# Mutating a minibinder against an NAD(P)H-dependent oxidoreductase

Target, an NAD(P)H-dependent oxidoreductase from Propionibacteriaceae: MKLVAIVGTNAELSYNRFLLQWMRTHFAGTADIDVLEIGQLPAFNEDLVTAEQDEVMAFAQRVEAADGVIIGCPEYDHSIPAVLKSALEWLSYQLDSLKDKPVLIVGGSYGPLGSARAQLHLRQILASPEIQANVLPGKEFLLGDVQTAIDSEGELVDPSAVAVLEDCFADFVRYVQALQRGWSQAQ

Starting binder, 66 residues: MTAKEVLEKYADRMTPQQRRALEALAAVQEASGDDEDAQLFVDYYEFYLEYGYDPAYYYDYFRYRR

Predicted complex (target, then binder):
Amino acid sequence: MKLVAIVGTNAELSYNRFLLQWMRTHFAGTADIDVLEIGQLPAFNEDLVTAEQDEVMAFAQRVEAADGVIIGCPEYDHSIPAVLKSALEWLSYQLDSLKDKPVLIVGGSYGPLGSARAQLHLRQILASPEIQANVLPGKEFLLGDVQTAIDSEGELVDPSAVAVLEDCFADFVRYVQALQRGWSQAQ
Amino acid sequence: MTAKEVLEKYADRMTPQQRRALEALAAVQEASGDDEDAQLFVDYYEFYLEYGYDPAYYYDYFRYRR
């Protein structure tokens, strides 16, 4: 199973990047997870031709080739980071890279809520008619007190958080496989 | 509830993407009536369509239902 994990910020230091990198290593026996940055993308501008944006096309091709997508979403001002919103706009402008694509949303925050407001907003954005992503129903991963849960080496050290993330990830893998079976049966 | 029953009951609350996802799960259930993974995700969709998304509500309900 090939997955991409989108780092939902361009900050050089982010616990949400550490989380996705940890998932890549921890779940390597189950999935090949490619951790993608978004800071190289130009700001979305509808006047630009998407096919002429080399960094956008390279990013979109990696997303399109994946069986599923993980998005690591921090919370900036009760919402998703602007750079993540811009990346999502590129994927839906003259493209449909996320349409029906299985998505798992994860994220962490310094406070107790685990970027919950941003993840709610992201779920609404991904459900828009322009995107129509297939977000895993009923599961998300909300990592509160992220500076305690992830150590200075980028390890997720909270055993309770590991167990919840393992459960969420297992459901996501099963969801991807169930959808693939469903499309095969409908043929 | 089966995927077909959810499709019928919640038709007015679904996005086109949610309908396509449930149709895929319905196809799995048509082919194998005891597919536990398909039923799990149909149950998640039923809950989501009935109550909407609320992180505190979903966190308590699904976190502890293993």

The site combines a target helix carrying Asp171, Arg174, Tyr175, Arg181 and Gly182 with loops around Asp100 and Gln132 to Glu140, and a helical patch at Leu120 and Arg123. The binder meets it mainly through helices 2 and 3. Below, residues numbered up to 66 are the binder's, and higher numbers are the target's.

All structures and binding outcomes here are computed, not measured. Each variant is compared with the baseline, the best design so far.

## 1. R20L, A24Y, F62Y

Together, R20L, A24Y and F62Y are predicted to be a large loss for binding. No reliable pose emerges. In the baseline, helix 2's Arg20 forms a salt bridge with target Asp100 and a hydrogen bond to Gln132, and leucine can make neither. Tyrosine also adds bulk where Ala24 rests on Gly182, while Phe62 in helix 4 only grazes Gly138. Losing the arginine is a plausible cause, but it is not tested alone.

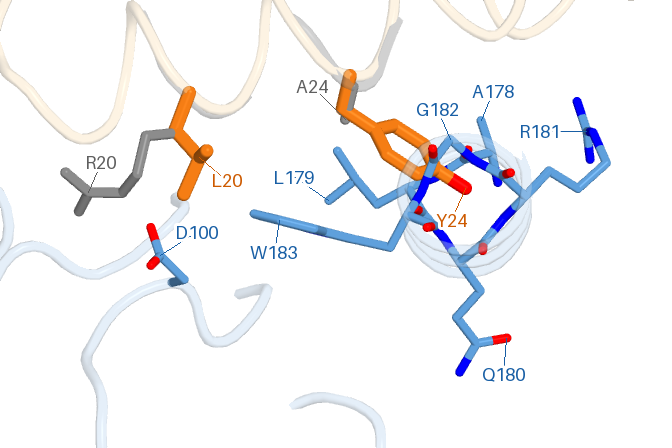
R20L and A24Y overlaid on the baseline pose near target Asp100, Gly182 and Trp183, with old side chains gray, new ones orange and target residues blue. Each close-up shows one of several predicted models, with close polar atoms joined by dashes; the text counts only contacts that most of the models share.

## 2. V28F, R66H

V28F with R66H, against the baseline: predicted worse. On helix 2, Val28 lies against target Arg181, and phenylalanine reaches Ala178 as well. The terminal His66 makes only glancing contacts where arginine had no stable ones. The binder shifts, gaining a salt bridge from Asp54 to Arg123 but losing the one from Asp35 to Arg181. The larger ring may win its extra packing by displacing its neighbours.

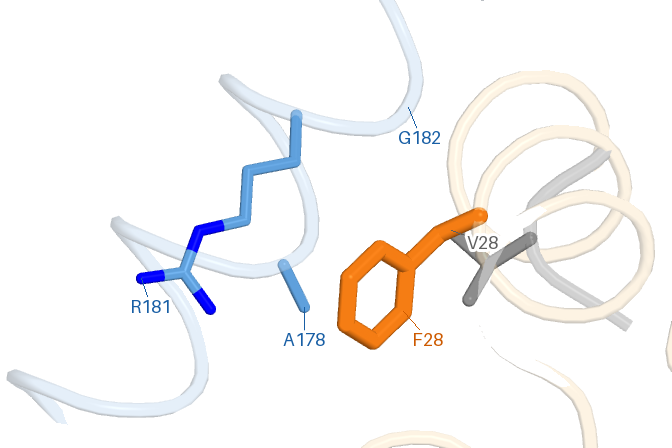
V28F beside target Ala178, Arg181 and Gly182.

## 3. A21Q, Y45F, F62D

The variant carrying A21Q, Y45F and F62D is expected to bind far less strongly than the baseline. Helix 3's Tyr45 hydrogen-bonds to target Asn134 and Tyr175, whereas phenylalanine keeps only the packing on Pro137. Gln21, replacing a barely engaged alanine on helix 2, takes over both hydrogen-bond partners. Asp62 makes no lasting contact. This exchange does not clearly explain so large a drop.

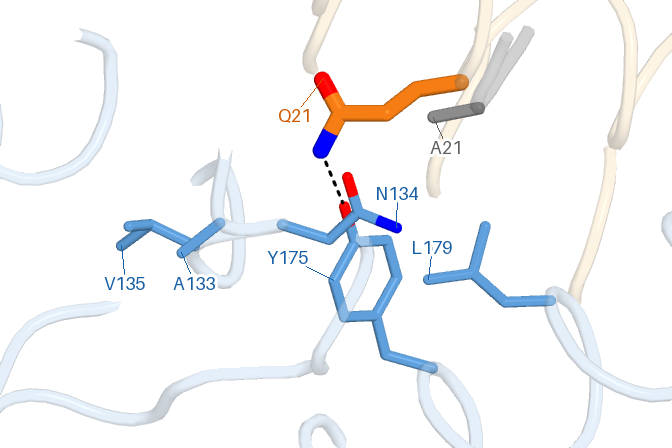
A21Q beside target Asn134, Tyr175 and Leu179.

## 4. Y45L, Y53F

The predicted affinity with Y45L and Y53F exceeds that of the baseline. Leu45 gives up tyrosine's hydrogen bonds but still packs against target Pro137, and the loop residue Phe53 leaves Arg123. In the shifted pose, Phe41 also reaches Pro137, while Asp54 gains a salt bridge to Arg123 and a hydrogen bond to the Gly138 backbone.

Leucine suits proline's nonpolar ring, and the smaller side chains may let the binder settle better. Evidently Tyr45's hydrogen bonds are dispensable in this setting. Both mutations are carried forward.

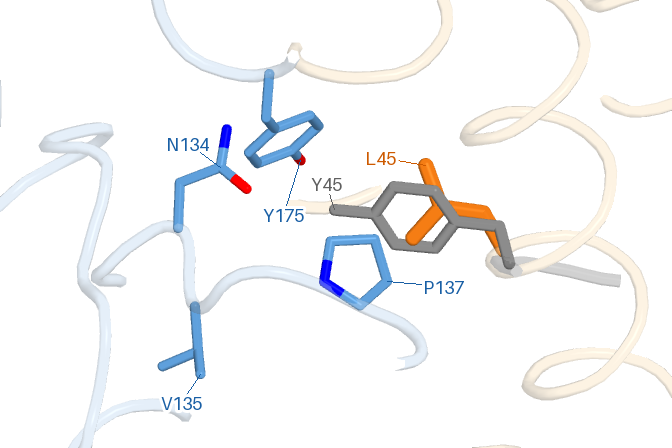
Y45L beside target Asn134, Pro137 and Tyr175.

## 5. Y44L, D54Q, R66Y

The short version for Y44L, D54Q and R66Y: binding is predicted to weaken. Helix 3's Tyr44 covers target Pro137 and Gly138, but leucine reaches only the proline. Neutral Gln54 loses all of the loop aspartate's contacts, including the Arg123 salt bridge. Position 66 stays unengaged. The pose moves and Ala56 leaves Gly138 and Lys139, suggesting a looser hold on this target loop.

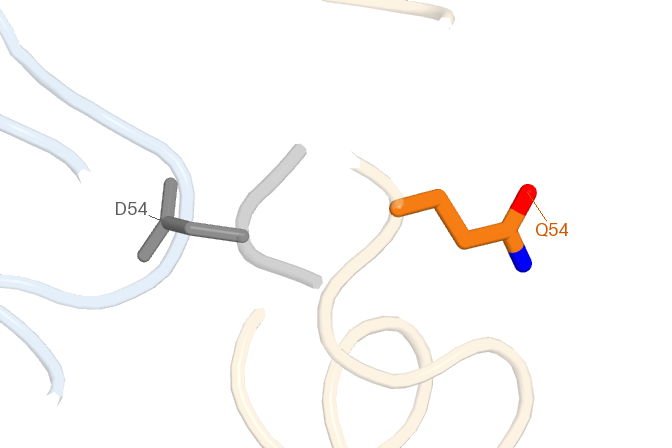
D54Q, with the earlier binder overlaid on the new pose and no target residue near enough to draw.

## 6. A31G, R66F

In modelled binding, the A31G and R66F variant underperforms the baseline by a wide margin. Ala31 on helix 2 packs against target Gln185, which glycine only brushes. Neither residue at position 66 holds a stable contact. Glycine may also destabilize the helix, but the small change in contacts does not account for the size of the loss.

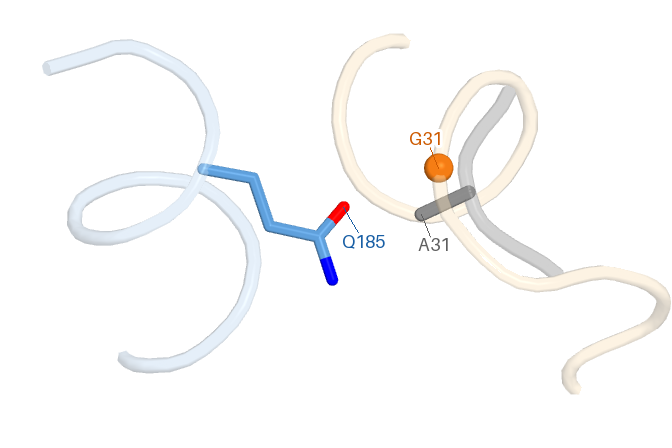
A31G beside target Gln185.

## 7. D37V, D54R

D37V with D54R is a predicted loss for binding. On helix 3, Val37 packs against target Arg174 as aspartate did. Arg54 puts a positive charge where an acid paired with Arg123, and it loses its hold on the target. Tyr48 gains contacts with Pro137 and Gly138, while Ala56 loses Lys139 and Glu140. Both replacements of Asp54 so far break its salt bridge and accompany a decline, which suggests that the acid helps this pose.

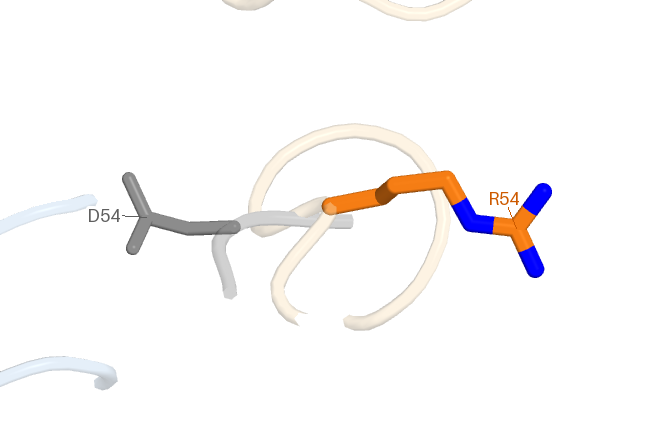
D54R, with the earlier binder overlaid on the new pose and no target residue within drawing range.

## 8. Q17L, A24M, A27E

Q17L, A24M and A27E, against the baseline: predicted far worse. The complex cannot be modelled with confidence. All three sit on helix 2, where Gln17 lies along target Gln132 to Asn134 and hydrogen-bonds to Asn134, a bond leucine's side chain cannot make. The other two mutations enlarge alanines resting on Gly182. The blame cannot be divided among them.

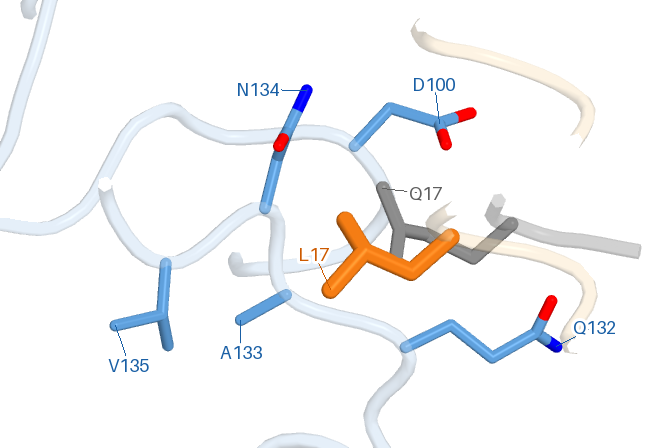
Q17L overlaid on the baseline pose near target Gln132, Ala133 and Asn134.

## 9. A24K, F41W

With A24K and F41W, the variant is computed to bind much less strongly than the baseline. Lys24 extends beyond target Gly182 to Leu179 and Trp183. On helix 3, Trp41 keeps most of phenylalanine's partners, trades Leu136 for Ala178 and hydrogen-bonds to Asp171.

However, the binder moves. Asp37 pairs with Arg174 but also nears the like-charged Asp171, and helix 2 loses its hydrogen bond to Asn134 and its packing on Arg181 and Gln185. The added bulk may pry the binder from these supports, and lysine's charge may suit its nonpolar neighbours poorly.

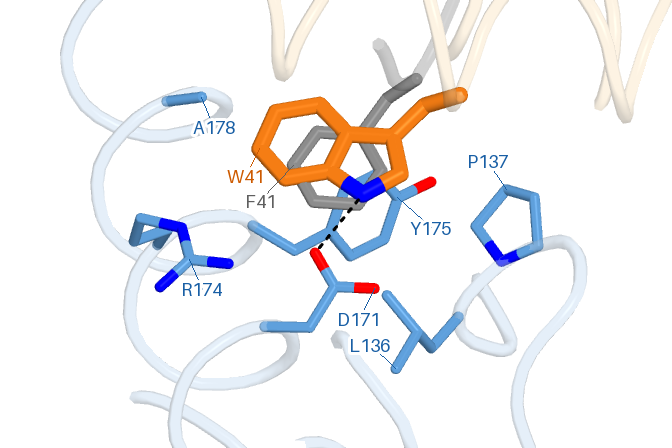
F41W among target Pro137, Asp171, Arg174, Tyr175 and Ala178.

## 10. A27Q, D35Q, L40F

The expected affinity with A27Q, D35Q and L40F trails far behind that of the baseline. No dependable pose is found. Neutralizing the loop residue Asp35 rules out its salt bridge with target Arg181. Gln27 may crowd Gly182, and Phe40 enlarges a helix 3 residue that had scarcely met Asp171. Any of these could contribute.

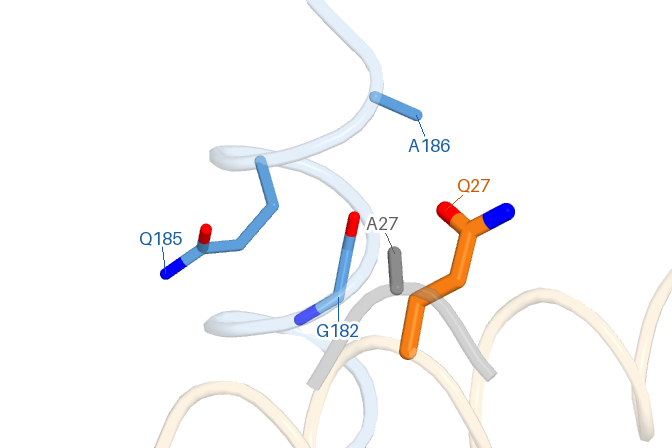
A27Q overlaid on the baseline pose near target Gly182, Gln185 and Ala186.

## 11. A21Q, A27E, V28A

The short version for A21Q, A27E and V28A: much weaker predicted binding. The binder's placement is uncertain. Ala28 shortens the side chain that leaned on target Arg181, and Gln21 adds bulk near Asn134 and Tyr175. Every variant with glutamate or glutamine at position 27 has lacked a credible pose, hinting at limited room by Gly182, though each carries other mutations.

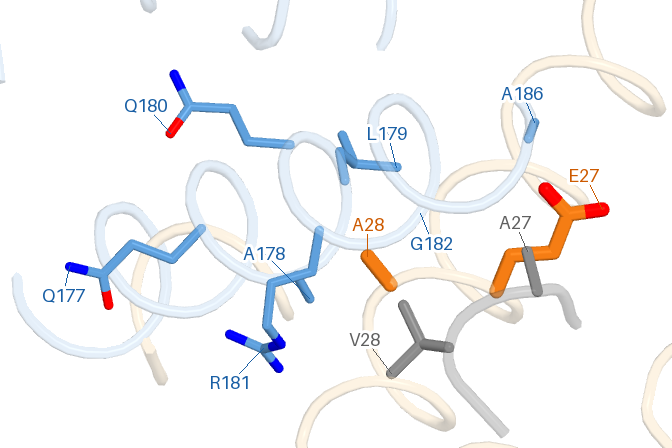
A27E and V28A overlaid on the baseline pose near target Ala178, Arg181 and Gly182.

## 12. D37K, Y44S, D60S

Predicted binding for the D37K, Y44S and D60S variant falls well short of the baseline. Lys37 gains a salt bridge with target Asp171, and Ser60 on helix 4 removes an acid close to Glu140. Both look helpful, but the lysine also lies against the positive Arg174. Ser44 keeps Pro137 and loses Gly138, and Ala31 leaves Gln185. Losing Tyr44's broad ring may outweigh the new charge pair.

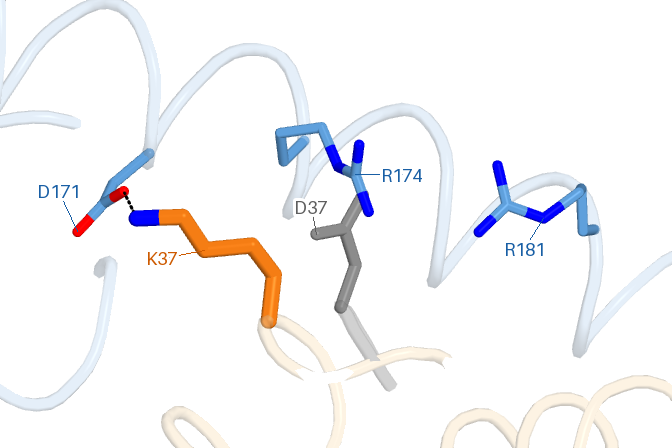
D37K beside target Asp171, Arg174 and Arg181.

## 13. A24M, Y48E, Y58F

Together, A24M, Y48E and Y58F are a predicted gain for binding. Met24 extends from target Gly182 to Trp183 and Ala186, a nonpolar patch that suits a flexible, uncharged side chain. Two tyrosines without stable contacts give way to residues that engage: Glu48 on helix 3 meets Pro137, and Phe58 on helix 4 covers Gly138 and Lys139.

As the pose adjusts, Asp37 forms a salt bridge with Arg174, Tyr44 hydrogen-bonds to Asp171 and Phe53 reaches Leu120. Phe41 leaves Leu136 and Pro137, and Tyr44 leaves Gly138. No single mutation can take the credit, but A24M, also present in variant 8, is clearly tolerated here. All three are carried forward.

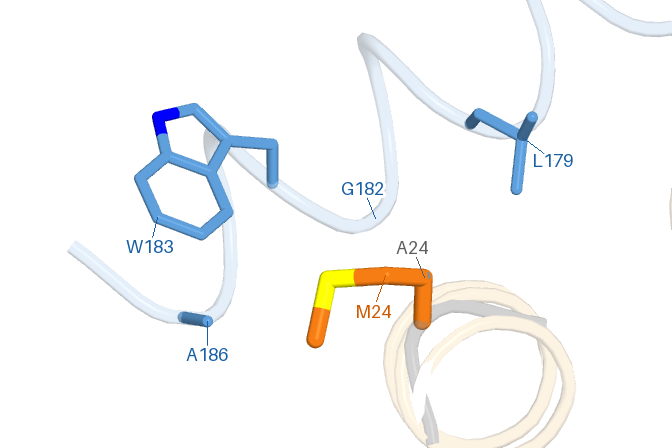
A24M beside target Gly182, Trp183 and Ala186.

## 14. A27S, Y59Q

A27S with Y59Q, against the baseline: predicted roughly equivalent. Ser27 packs against target Gly182, which alanine only skims in this pose. On helix 4, Gln59 gives up tyrosine's contact with Lys139. The changes may each be minor or may cancel, and a small residue at position 27 appears acceptable. The baseline stays.

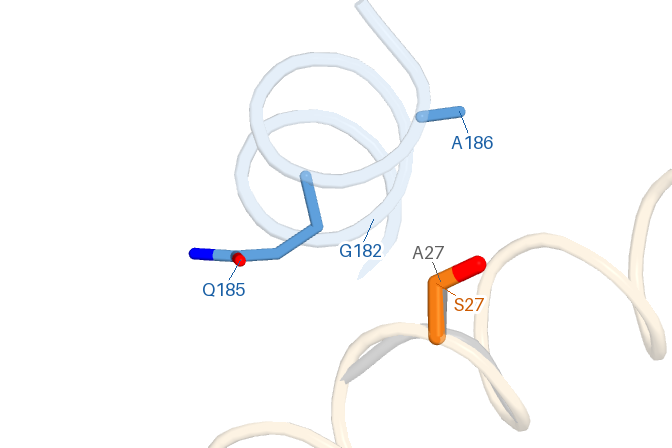
A27S beside target Gly182, Gln185 and Ala186.

## 15. A38E, E48K, F53Y

The variant with A38E, E48K and F53Y is expected to bind far less strongly than the baseline. It yields no trustworthy pose. In the baseline, Phe53 nestles among target Leu120, Arg123, Gly138 and Glu140, where an added hydroxyl may fit poorly. Lys48 reverses the charge beside Pro137, and Glu38 enlarges a helix 3 alanine at the edge of Arg181. The cause remains unresolved.

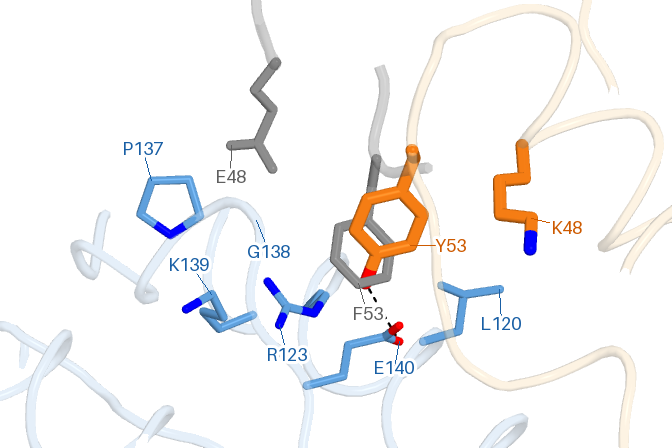
F53Y and E48K near target Leu120, Arg123, Pro137, Gly138 and Glu140.

## The best design and what the target favors

Variant 13 is the best overall, with a confidently modelled interface and far better predicted binding than the start. It carries A24M, Y45L, Y48E, Y53F and Y58F.

Final sequence: MTAKEVLEKYADRMTPQQRRALEMLAAVQEASGDDEDAQLFVDYLEFELEYGFDPAYFYDYFRYRR

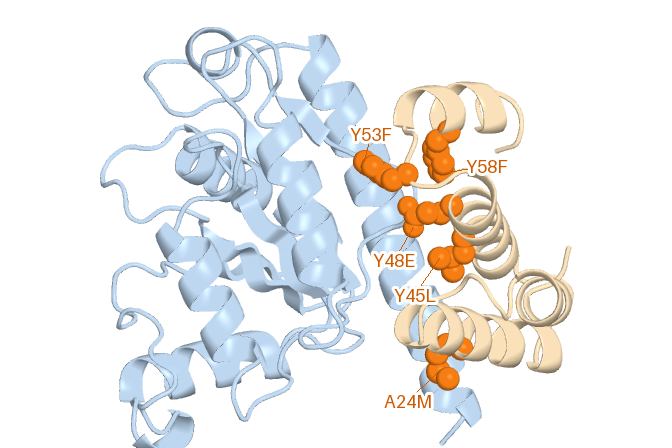
The final complex, with the target pale blue, the binder pale orange and side chains that differ from the start as orange spheres.

Because mutations come in groups, preferences at single positions are inferences. The predictions favor a nonpolar core: Phe41 against target Tyr175, Tyr44 and Leu45 on Pro137, Met24 reaching Trp183, and Phe53 and Phe58 along Gly138 and its neighbours. Helix 2 fares best with alanine or serine at 27, valine at 28 and alanine at 31.

Around that core, they favor matched polar partners: Gln17 for target Asn134, Arg20 for Asp100, and Asp35 and Asp37 for Arg181 and Arg174. Asp54 pairs with Arg123 in an intermediate pose. In the final one, Arg66 pairs with Asp167 and Asp171, though near the like-charged Lys139 and Arg174.

The predictions argue against removing these polar partners, shrinking Tyr44, or adding bulk at positions 21, 27, 28 and 41. A new contact is a poor bargain when it costs the binder its hold elsewhere.